Scientist: The target is YurZ, an alkylhydroperoxidase/carboxymuconolactone decarboxylase family protein from Actinomycetes: MSVDDAVAALLESVLPGEAPLAETLMRMHSDVQARSGLDDRTYLLVRIAALVAVDAPASSYVVNLTVADELGITADDVRGVLIALAPLVGSARAFSGAEKALSALATARRL

The starting nanobody, numbered sequentially, is: QVQLQESGGGLVQAGGSLRLSCAASGSTYIIVRVGWYRQAPGKEREFVAAILLLGFIKYADSVKGRFTISRDNAKNTVYLQMNSLKPEDTAVYYCAVKEFDLSGEIYWGQGTQVTVSS

Structure prediction before any mutation:
Amino acid sequence: MSVDDAVAALLESVLPGEAPLAETLMRMHSDVQARSGLDDRTYLLVRIAALVAVDAPASSYVVNLTVADELGITADDVRGVLIALAPLVGSARAFSGAEKALSALATARRL
Amino acid sequence: QVQLQESGGGLVQAGGSLRLSCAASGSTYIIVRVGWYRQAPGKEREFVAAILLLGFIKYADSVKGRFTISRDNAKNTVYLQMNSLKPEDTAVYYCAVKEFDLSGEIYWGQGTQVTVSS
């Protein structure tokens, strides 16, 4: 599934009033971010690491990386996270995460 | 189509406070960014404050500590509390929303005038 396909699928699944689970999950993120005590950059890098570790779908990367530019997250930051994770998650998961995360960053600039 | 209605502008003396509201209506997708921009006469529109996807909040340096952005999701409304107002804050304030889509489209309100007298 391409990142563009993931965006389209995500848009379909999270229309207001049509996708109450997705709306509920998005509202929960706001409270968690505030209560974490992490700065915005650290918070997002931690979330990217977790997405790689669980082999999340592309749509999860898109949601989390949509505002990456506004938070100063670069492709080099993403690569650094992947390097740090590689001994823990293995090469297949690291490469899968690299493809999804870097594609999501490129798409986010267009959003 | 998202429709945005700003309210709460007006005339206030320096040091005073105002609370702006932006009510959104119409069918919407996930909101990537919702916030406030302002345009003073003869100047370019500038960023003031925004709530981003996942709840990140950003402020322009010139308003940090004086302005607070907040959101009531049940009412689909975004607020800008403006304290310690200065004459330099005089501008038309615009609410803006960017939805989660590939169009890149930003929806703007019509604006509300804020005038801070010395």
């Amino acid at each position: 599934m391409s990142v563009d396909d993931a965006v389209a699928a995500l848009l379909e699944s999270v229309l207001p009033g049509e996708a109450p689970l997705a709306e509920t999950l998005m509202r929960m993120h706001s409270d968690v971010q505030a209560r974490s005590g992490l700065d915005d950059r650290t918070y997002l890098l931690v979330r990217i690491a977790a997405l790689v570790a669980v082999d999340a779908p592309a749509s999860s990367y898109v949601v989390n990386l949509t505002v990456a530019d506004e938070l100063g997250i670069t492709a080099d930051d993403v690569r650094g996270v992947l390097i740090a994770l590689a001994p823990l998650v293995g090469s297949a998961r690291a490469f899968s995460g690299a493809e999804k995360a870097l594609s999501a960053l490129a798409t986010a600039r267009r959003l | 189509q998202v429709q945005l209605q700003e309210s709460g502008g007006g005339l206030v003396q320096a040091g005073g406070s105002l609370r702006l509201s932006c009510a959104a209506s119409g069918s919407t997708y996930i909101i990537v960014r919702v916030g406030w921009y302002r345009q003073a006469p003869g100047k370019e529109r500038e960023f003031v404050a925004a709530i981003l996807l996942l709840g990140f909040i950003k402020y322009a340096d010139s308003v940090k500590g004086r302005f607070t952005i907040s959101r009531d999701n049940a009412k689909n409304t975004v607020y800008l509390q403006m304290n310690s107002l200065k004459p330099e804050d005089t501008a038309v304030y615009y609410c803006a929303v960017k939805e989660f889509d590939l169009s890149g489209e930003i929806y703007w309100g019509q604006g509300t005038q804020v005038t801070v007298s010395s």

Colleague: All the structures and outcomes here are computed, and none is measured.

Scientist: What does leucine in place of the binder's Phe100 do?

Colleague: Predicted binding is about unchanged, so the starting design remains the reference. In CDR3, phenylalanine touches target Leu10, Leu11, Val62, Thr66 and Leu111. Leucine loses Val62 and Thr66, while binder Ile30 picks up target Leu10. A smaller hydrophobic residue seems adequate here.

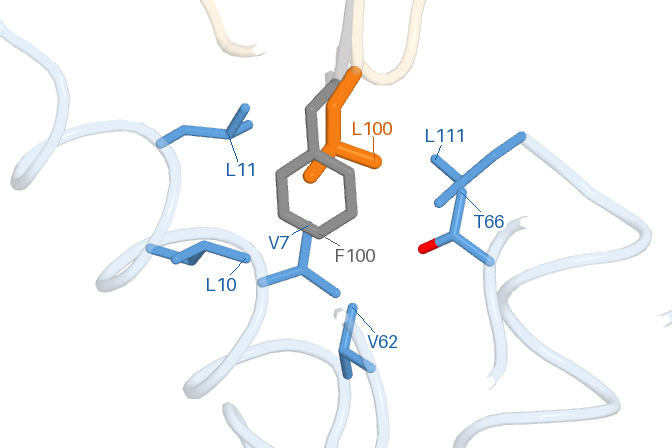
Leucine in place of Phe100 near target Leu10, Leu11 and Leu111, with old side chains gray, new ones orange and target residues blue. Here and below, any dashes link polar atoms that lie close in one sampled model; the text follows the consensus of the predictions, so the two can differ.

Scientist: And valine for Leu52, tyrosine for Gly55 and leucine for Asp101 together?

Colleague: That ranks far worse, with no reliable binding arrangement. Binder Leu52 normally rests against target Val67 and Glu70. Gly55 only grazes target Ser30 and Gln33, as Asp101 does target Leu11 and Leu111. Lost packing or a crowding tyrosine could be responsible, but the edits can't be separated.

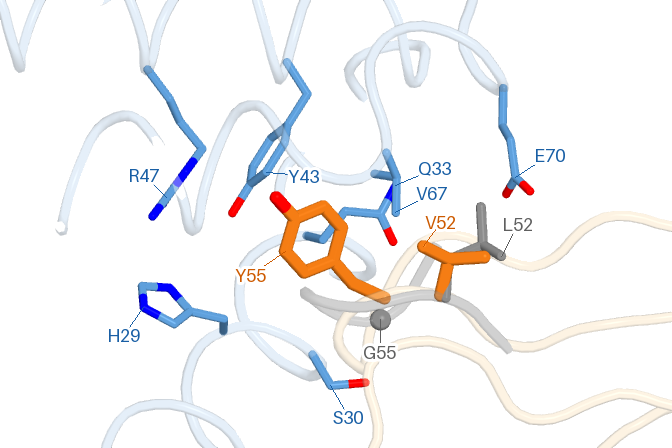
Valine for Leu52 and tyrosine for Gly55, laid onto the earlier pose near target Ser30, Gln33, Val67 and Glu70.

Scientist: What about leucine in place of Arg33, in CDR1?

Colleague: Computed binding drops sharply, and the nanobody's placement becomes uncertain. Arginine forms a salt bridge with target Glu70. Leucine is shorter and uncharged, so the loss suggests that this pairing anchors the interface.

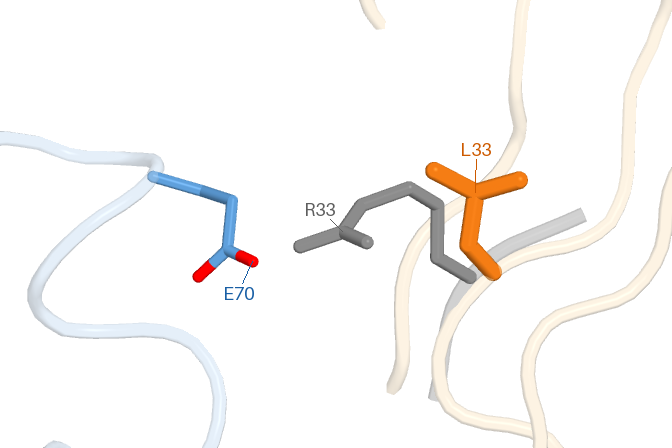
Leucine in place of Arg33, with target Glu70.

Scientist: In CDR2, how does histidine in place of Leu53 fare?

Colleague: The modelled interaction gets much weaker, leaving no dependable structure. Leucine lies against target Thr66, with hydrophobic residues nearby. A polar, rigid ring probably fits these surroundings poorly.

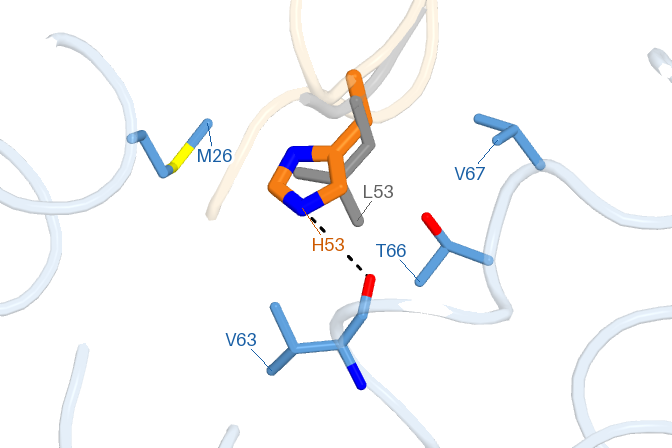
Histidine in place of Leu53, near target Met26, Val63, Thr66 and Val67.

Scientist: The next round combines asparagine for Arg33, leucine for Phe56 and glycine for Phe100.

Colleague: It ranks far worse and has no well-defined placement. It removes the charge that pairs with target Glu70, along with aromatic rings from CDR2 and CDR3. Any of these losses could contribute.

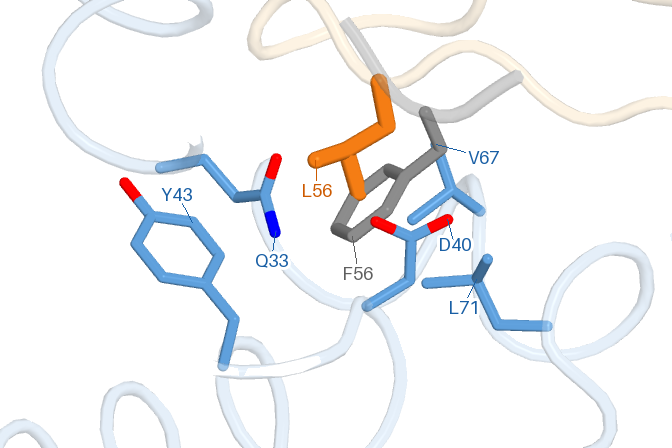
Leucine in place of Phe56, near target Gln33, Asp40, Tyr43, Val67 and Leu71.

Scientist: And leucine in place of Phe56 on its own?

Colleague: Predicted binding is again greatly reduced, without a trustworthy arrangement. The ring nestles among target Gln33, Asp40, Tyr43, Val67 and Leu71. Leucine is hydrophobic too, so this pocket apparently needs the size or flat shape of an aromatic.

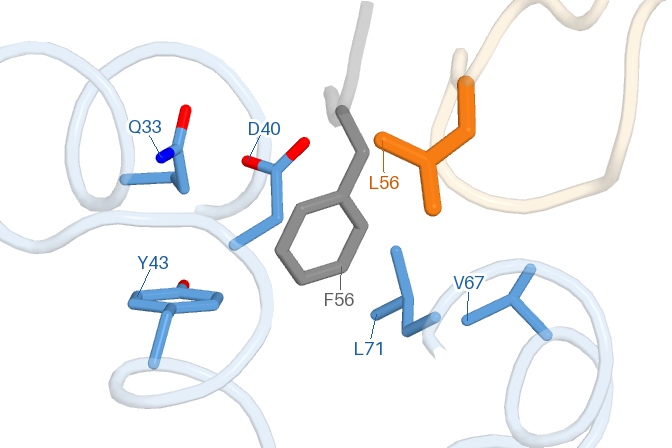
The single edit of Phe56 to leucine, among target Gln33, Asp40, Tyr43, Val67 and Leu71.

Scientist: Back in CDR1, what about methionine in place of Tyr29?

Colleague: It ranks about level, and the reference stays. Both side chains touch target Leu15, so that contact doesn't require a ring.

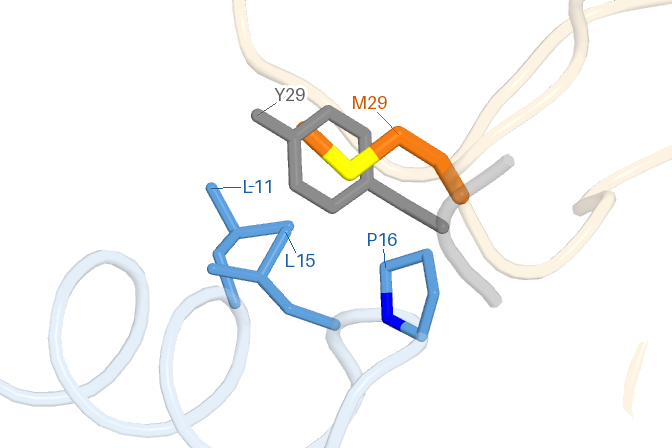
Methionine in place of Tyr29, beside target Leu11, Leu15 and Pro16.

Scientist: What if glycine replaces Tyr29?

Colleague: Computed binding hardly moves, and the edit isn't kept. Glycine has no lasting contact with the target, which suggests that touching target Leu15 contributes little.

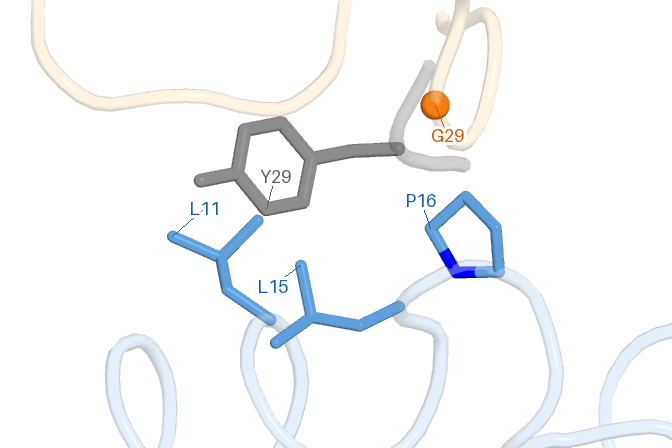
Glycine in place of Tyr29, beside target Leu11, Leu15 and Pro16.

Scientist: Next door, how about tryptophan in place of Ile30?

Colleague: Predicted binding is improved, and this becomes the reference. Isoleucine touches target Val14, whereas tryptophan also reaches Leu10, Ala22 and Met26. Binder Leu54 gains contact with target Met26 too. The broad ring probably covers a hydrophobic patch that isoleucine leaves open.

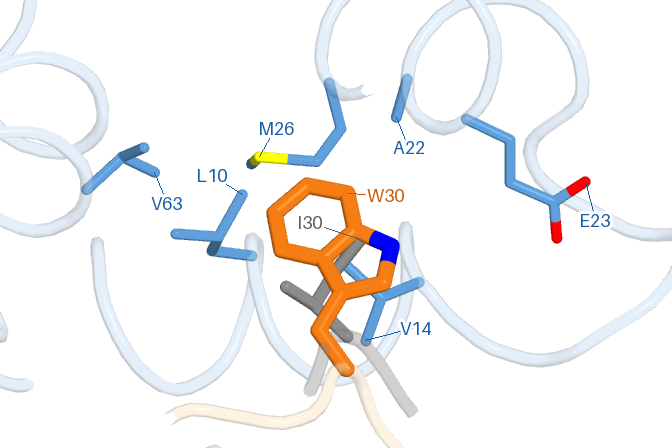
Tryptophan in place of Ile30, near target Leu10, Val14, Ala22 and Met26.

Scientist: With tryptophan carried forward, what does glutamate in place of Leu54 do?

Colleague: The modelled interaction weakens drastically, and no convincing complex emerges. Leucine sits against target Met26, His29 and Asn64. Glutamate would trade nonpolar packing for a charge that is probably costly to bury.

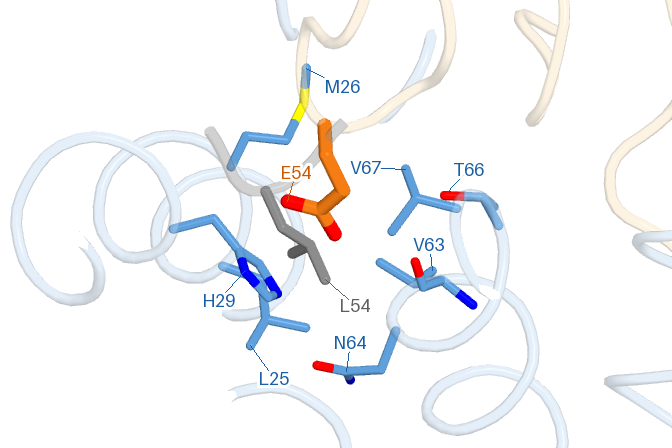
Glutamate in place of Leu54, near target Met26, His29 and Asn64.

Scientist: And phenylalanine in place of Leu102, in CDR3?

Colleague: That ranks better and becomes the reference. The ring keeps leucine's contacts with target Val7 and Leu111 and adds Thr107 and Arg110. Binder Lys98 loses both its packing against target Leu111 and its hydrogen bond to that residue's backbone, but the wider coverage seems to outweigh this.

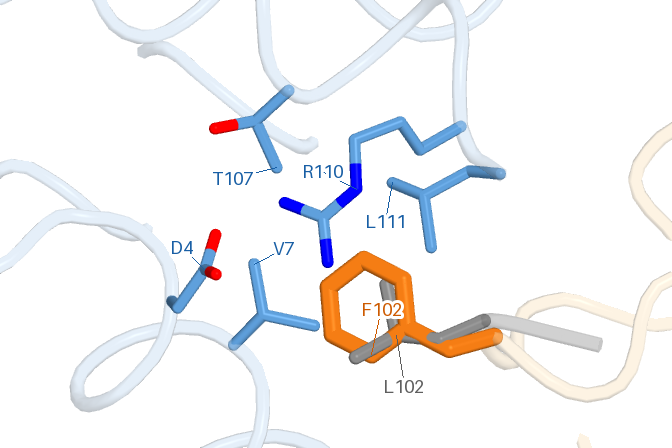
Phenylalanine in place of Leu102, near target Val7, Thr107, Arg110 and Leu111.

Scientist: Now take isoleucine for Trp30, methionine for Phe100 and leucine for Phe102.

Colleague: Computed binding goes down a long way. Ile30 touches only target Leu15, Met100 keeps only Leu11 and Thr66, and Leu102 only Val7. Binder Leu54 also loses target Met26 and Val63, although Lys98 regains its hydrogen bond. Shrinking hydrophobic coverage is a likely cause. Since this also undoes both earlier gains, methionine's share is unknown.

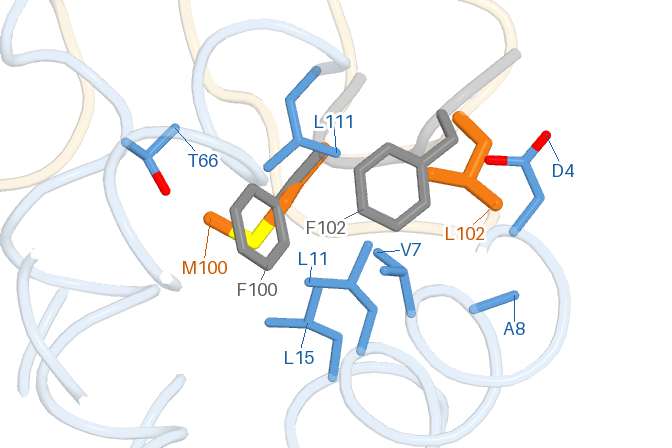
Methionine for Phe100 and leucine for Phe102, near target Val7, Leu11, Thr66 and Leu111.

Scientist: What about arginine for Tyr29, isoleucine for Val32 and arginine for Lys58?

Colleague: The modelled interaction gets stronger, and all three edits enter the reference. Arg29 gives up tyrosine's contacts with target Leu11 and Leu15. Ile32 keeps target Thr66 and adds Leu111. Arg58 exchanges lysine's hydrogen bond to the backbone of target Glu70 for a salt bridge with target Asp40. Binder Trp30 also reaches target Val63. Both the added packing and the charge pairing could help, but neither is isolated.

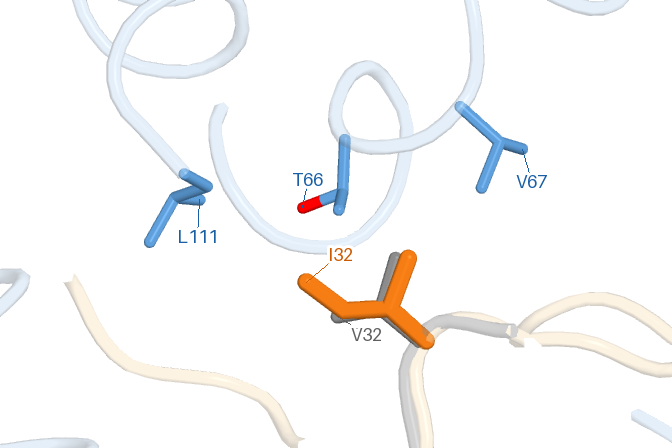
Isoleucine in place of Val32, near target Thr66, Val67 and Leu111.

Scientist: How do phenylalanine for Leu54, aspartate for Gly55 and serine for Phe56 fare?

Colleague: They rank far worse, with no settled placement. Leu54's spot against target Met26, His29, Val63 and Asn64 must take a bulkier ring, and a charge appears near target Ser30 and Gln33. Serine also removes the aromatic at binder position 56. The earlier leucine result suggests that this alone could suffice, though the other edits may contribute.

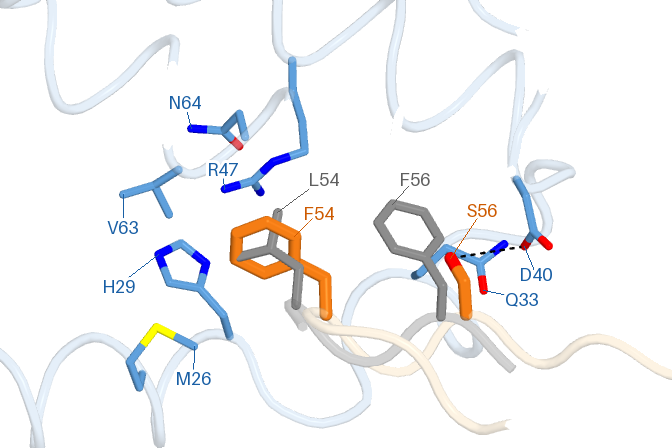
Phenylalanine for Leu54 and serine for Phe56, near target Met26, His29, Gln33 and Asp40.

Scientist: And threonine for Ile32, glutamate for Ile57 and leucine for Phe100?

Colleague: Predicted binding is greatly reduced. Thr32 keeps target Thr66 but loses Leu111, and Leu100 swaps target Val62 for Leu11. Glu57, like isoleucine, only brushes target Asp40, but now brings a like charge. Binder Trp30 loses target Ala22, while Leu53 gains target Val63 and Arg58 bonds to the backbone of target Glu70. Leu100 is tolerated in the starting design, so lost packing at position 32 or repulsion at 57 is plausible, but the contacts don't settle it.

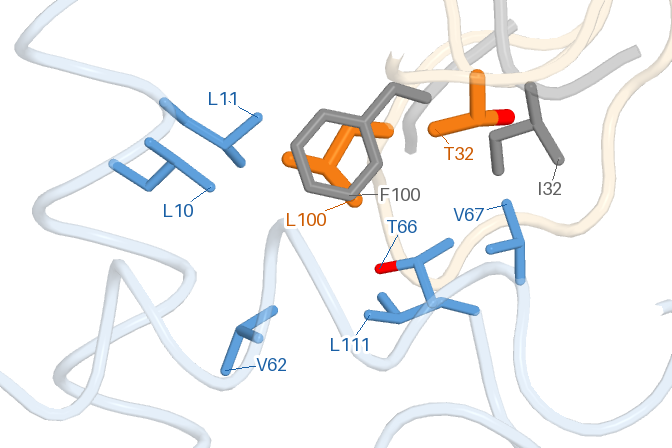
Threonine for Ile32 and leucine for Phe100, near target Leu10, Val62, Thr66 and Leu111.

Scientist: What does tyrosine in place of Phe56 do?

Colleague: Computed binding stays about the same, so the reference keeps phenylalanine. Tyrosine touches the same target residues, Gln33, Asp40, Tyr43, Val67 and Leu71. That fits a need for a ring, with no evident benefit from the hydroxyl.

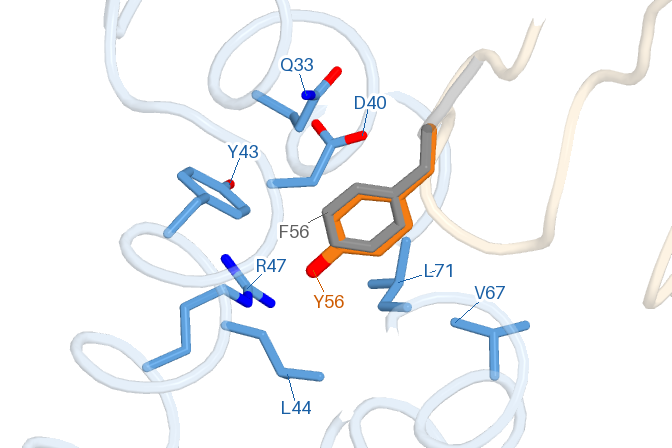
Tyrosine in place of Phe56, among target Gln33, Asp40, Tyr43, Val67 and Leu71.

Scientist: Which design ranks best overall?

Colleague: The one carrying Arg29, Trp30, Ile32, Arg58 and Phe102. It ranks far better than the start, though its predicted interface is only moderately certain. Its sequence is: QVQLQESGGGLVQAGGSLRLSCAASGSTRWIIRVGWYRQAPGKEREFVAAILLLGFIRYADSVKGRFTISRDNAKNTVYLQMNSLKPEDTAVYYCAVKEFDFSGEIYWGQGTQVTVSS

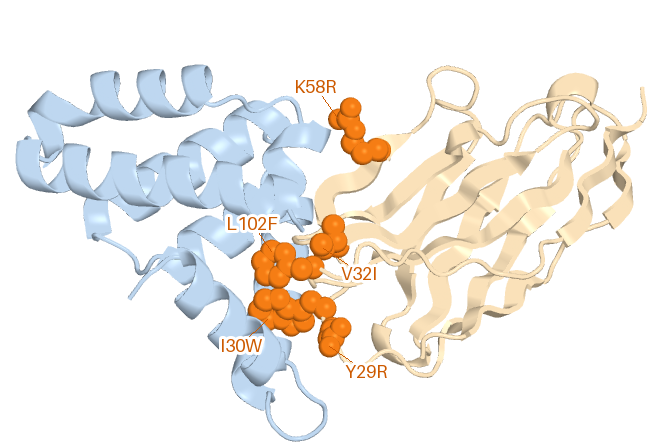
The whole final complex, with the target pale blue, the binder pale orange and side chains that differ from the start as orange spheres.

Scientist: So what does this target want from a binder?

Colleague: The predictions favor broad hydrophobic coverage of its helices, supported by charge pairing. Binder Trp30 covers the patch around target Val14 and Met26, Phe102 spans target Val7 and Leu111, and position 56 needs an aromatic beside target Tyr43. Leucine suits binder positions 53 and 54, and Arg33 pairs with target Glu70. Leu52, Ile32 and the Arg58 bridge to target Asp40 fit this picture, though none is tested alone. Position 29 is permissive, and position 100 accepts leucine in the starting design. The predictions argue against losing the charge at 33, replacing the ring at 56 with a smaller side chain, or putting histidine at 53 or glutamate at 54.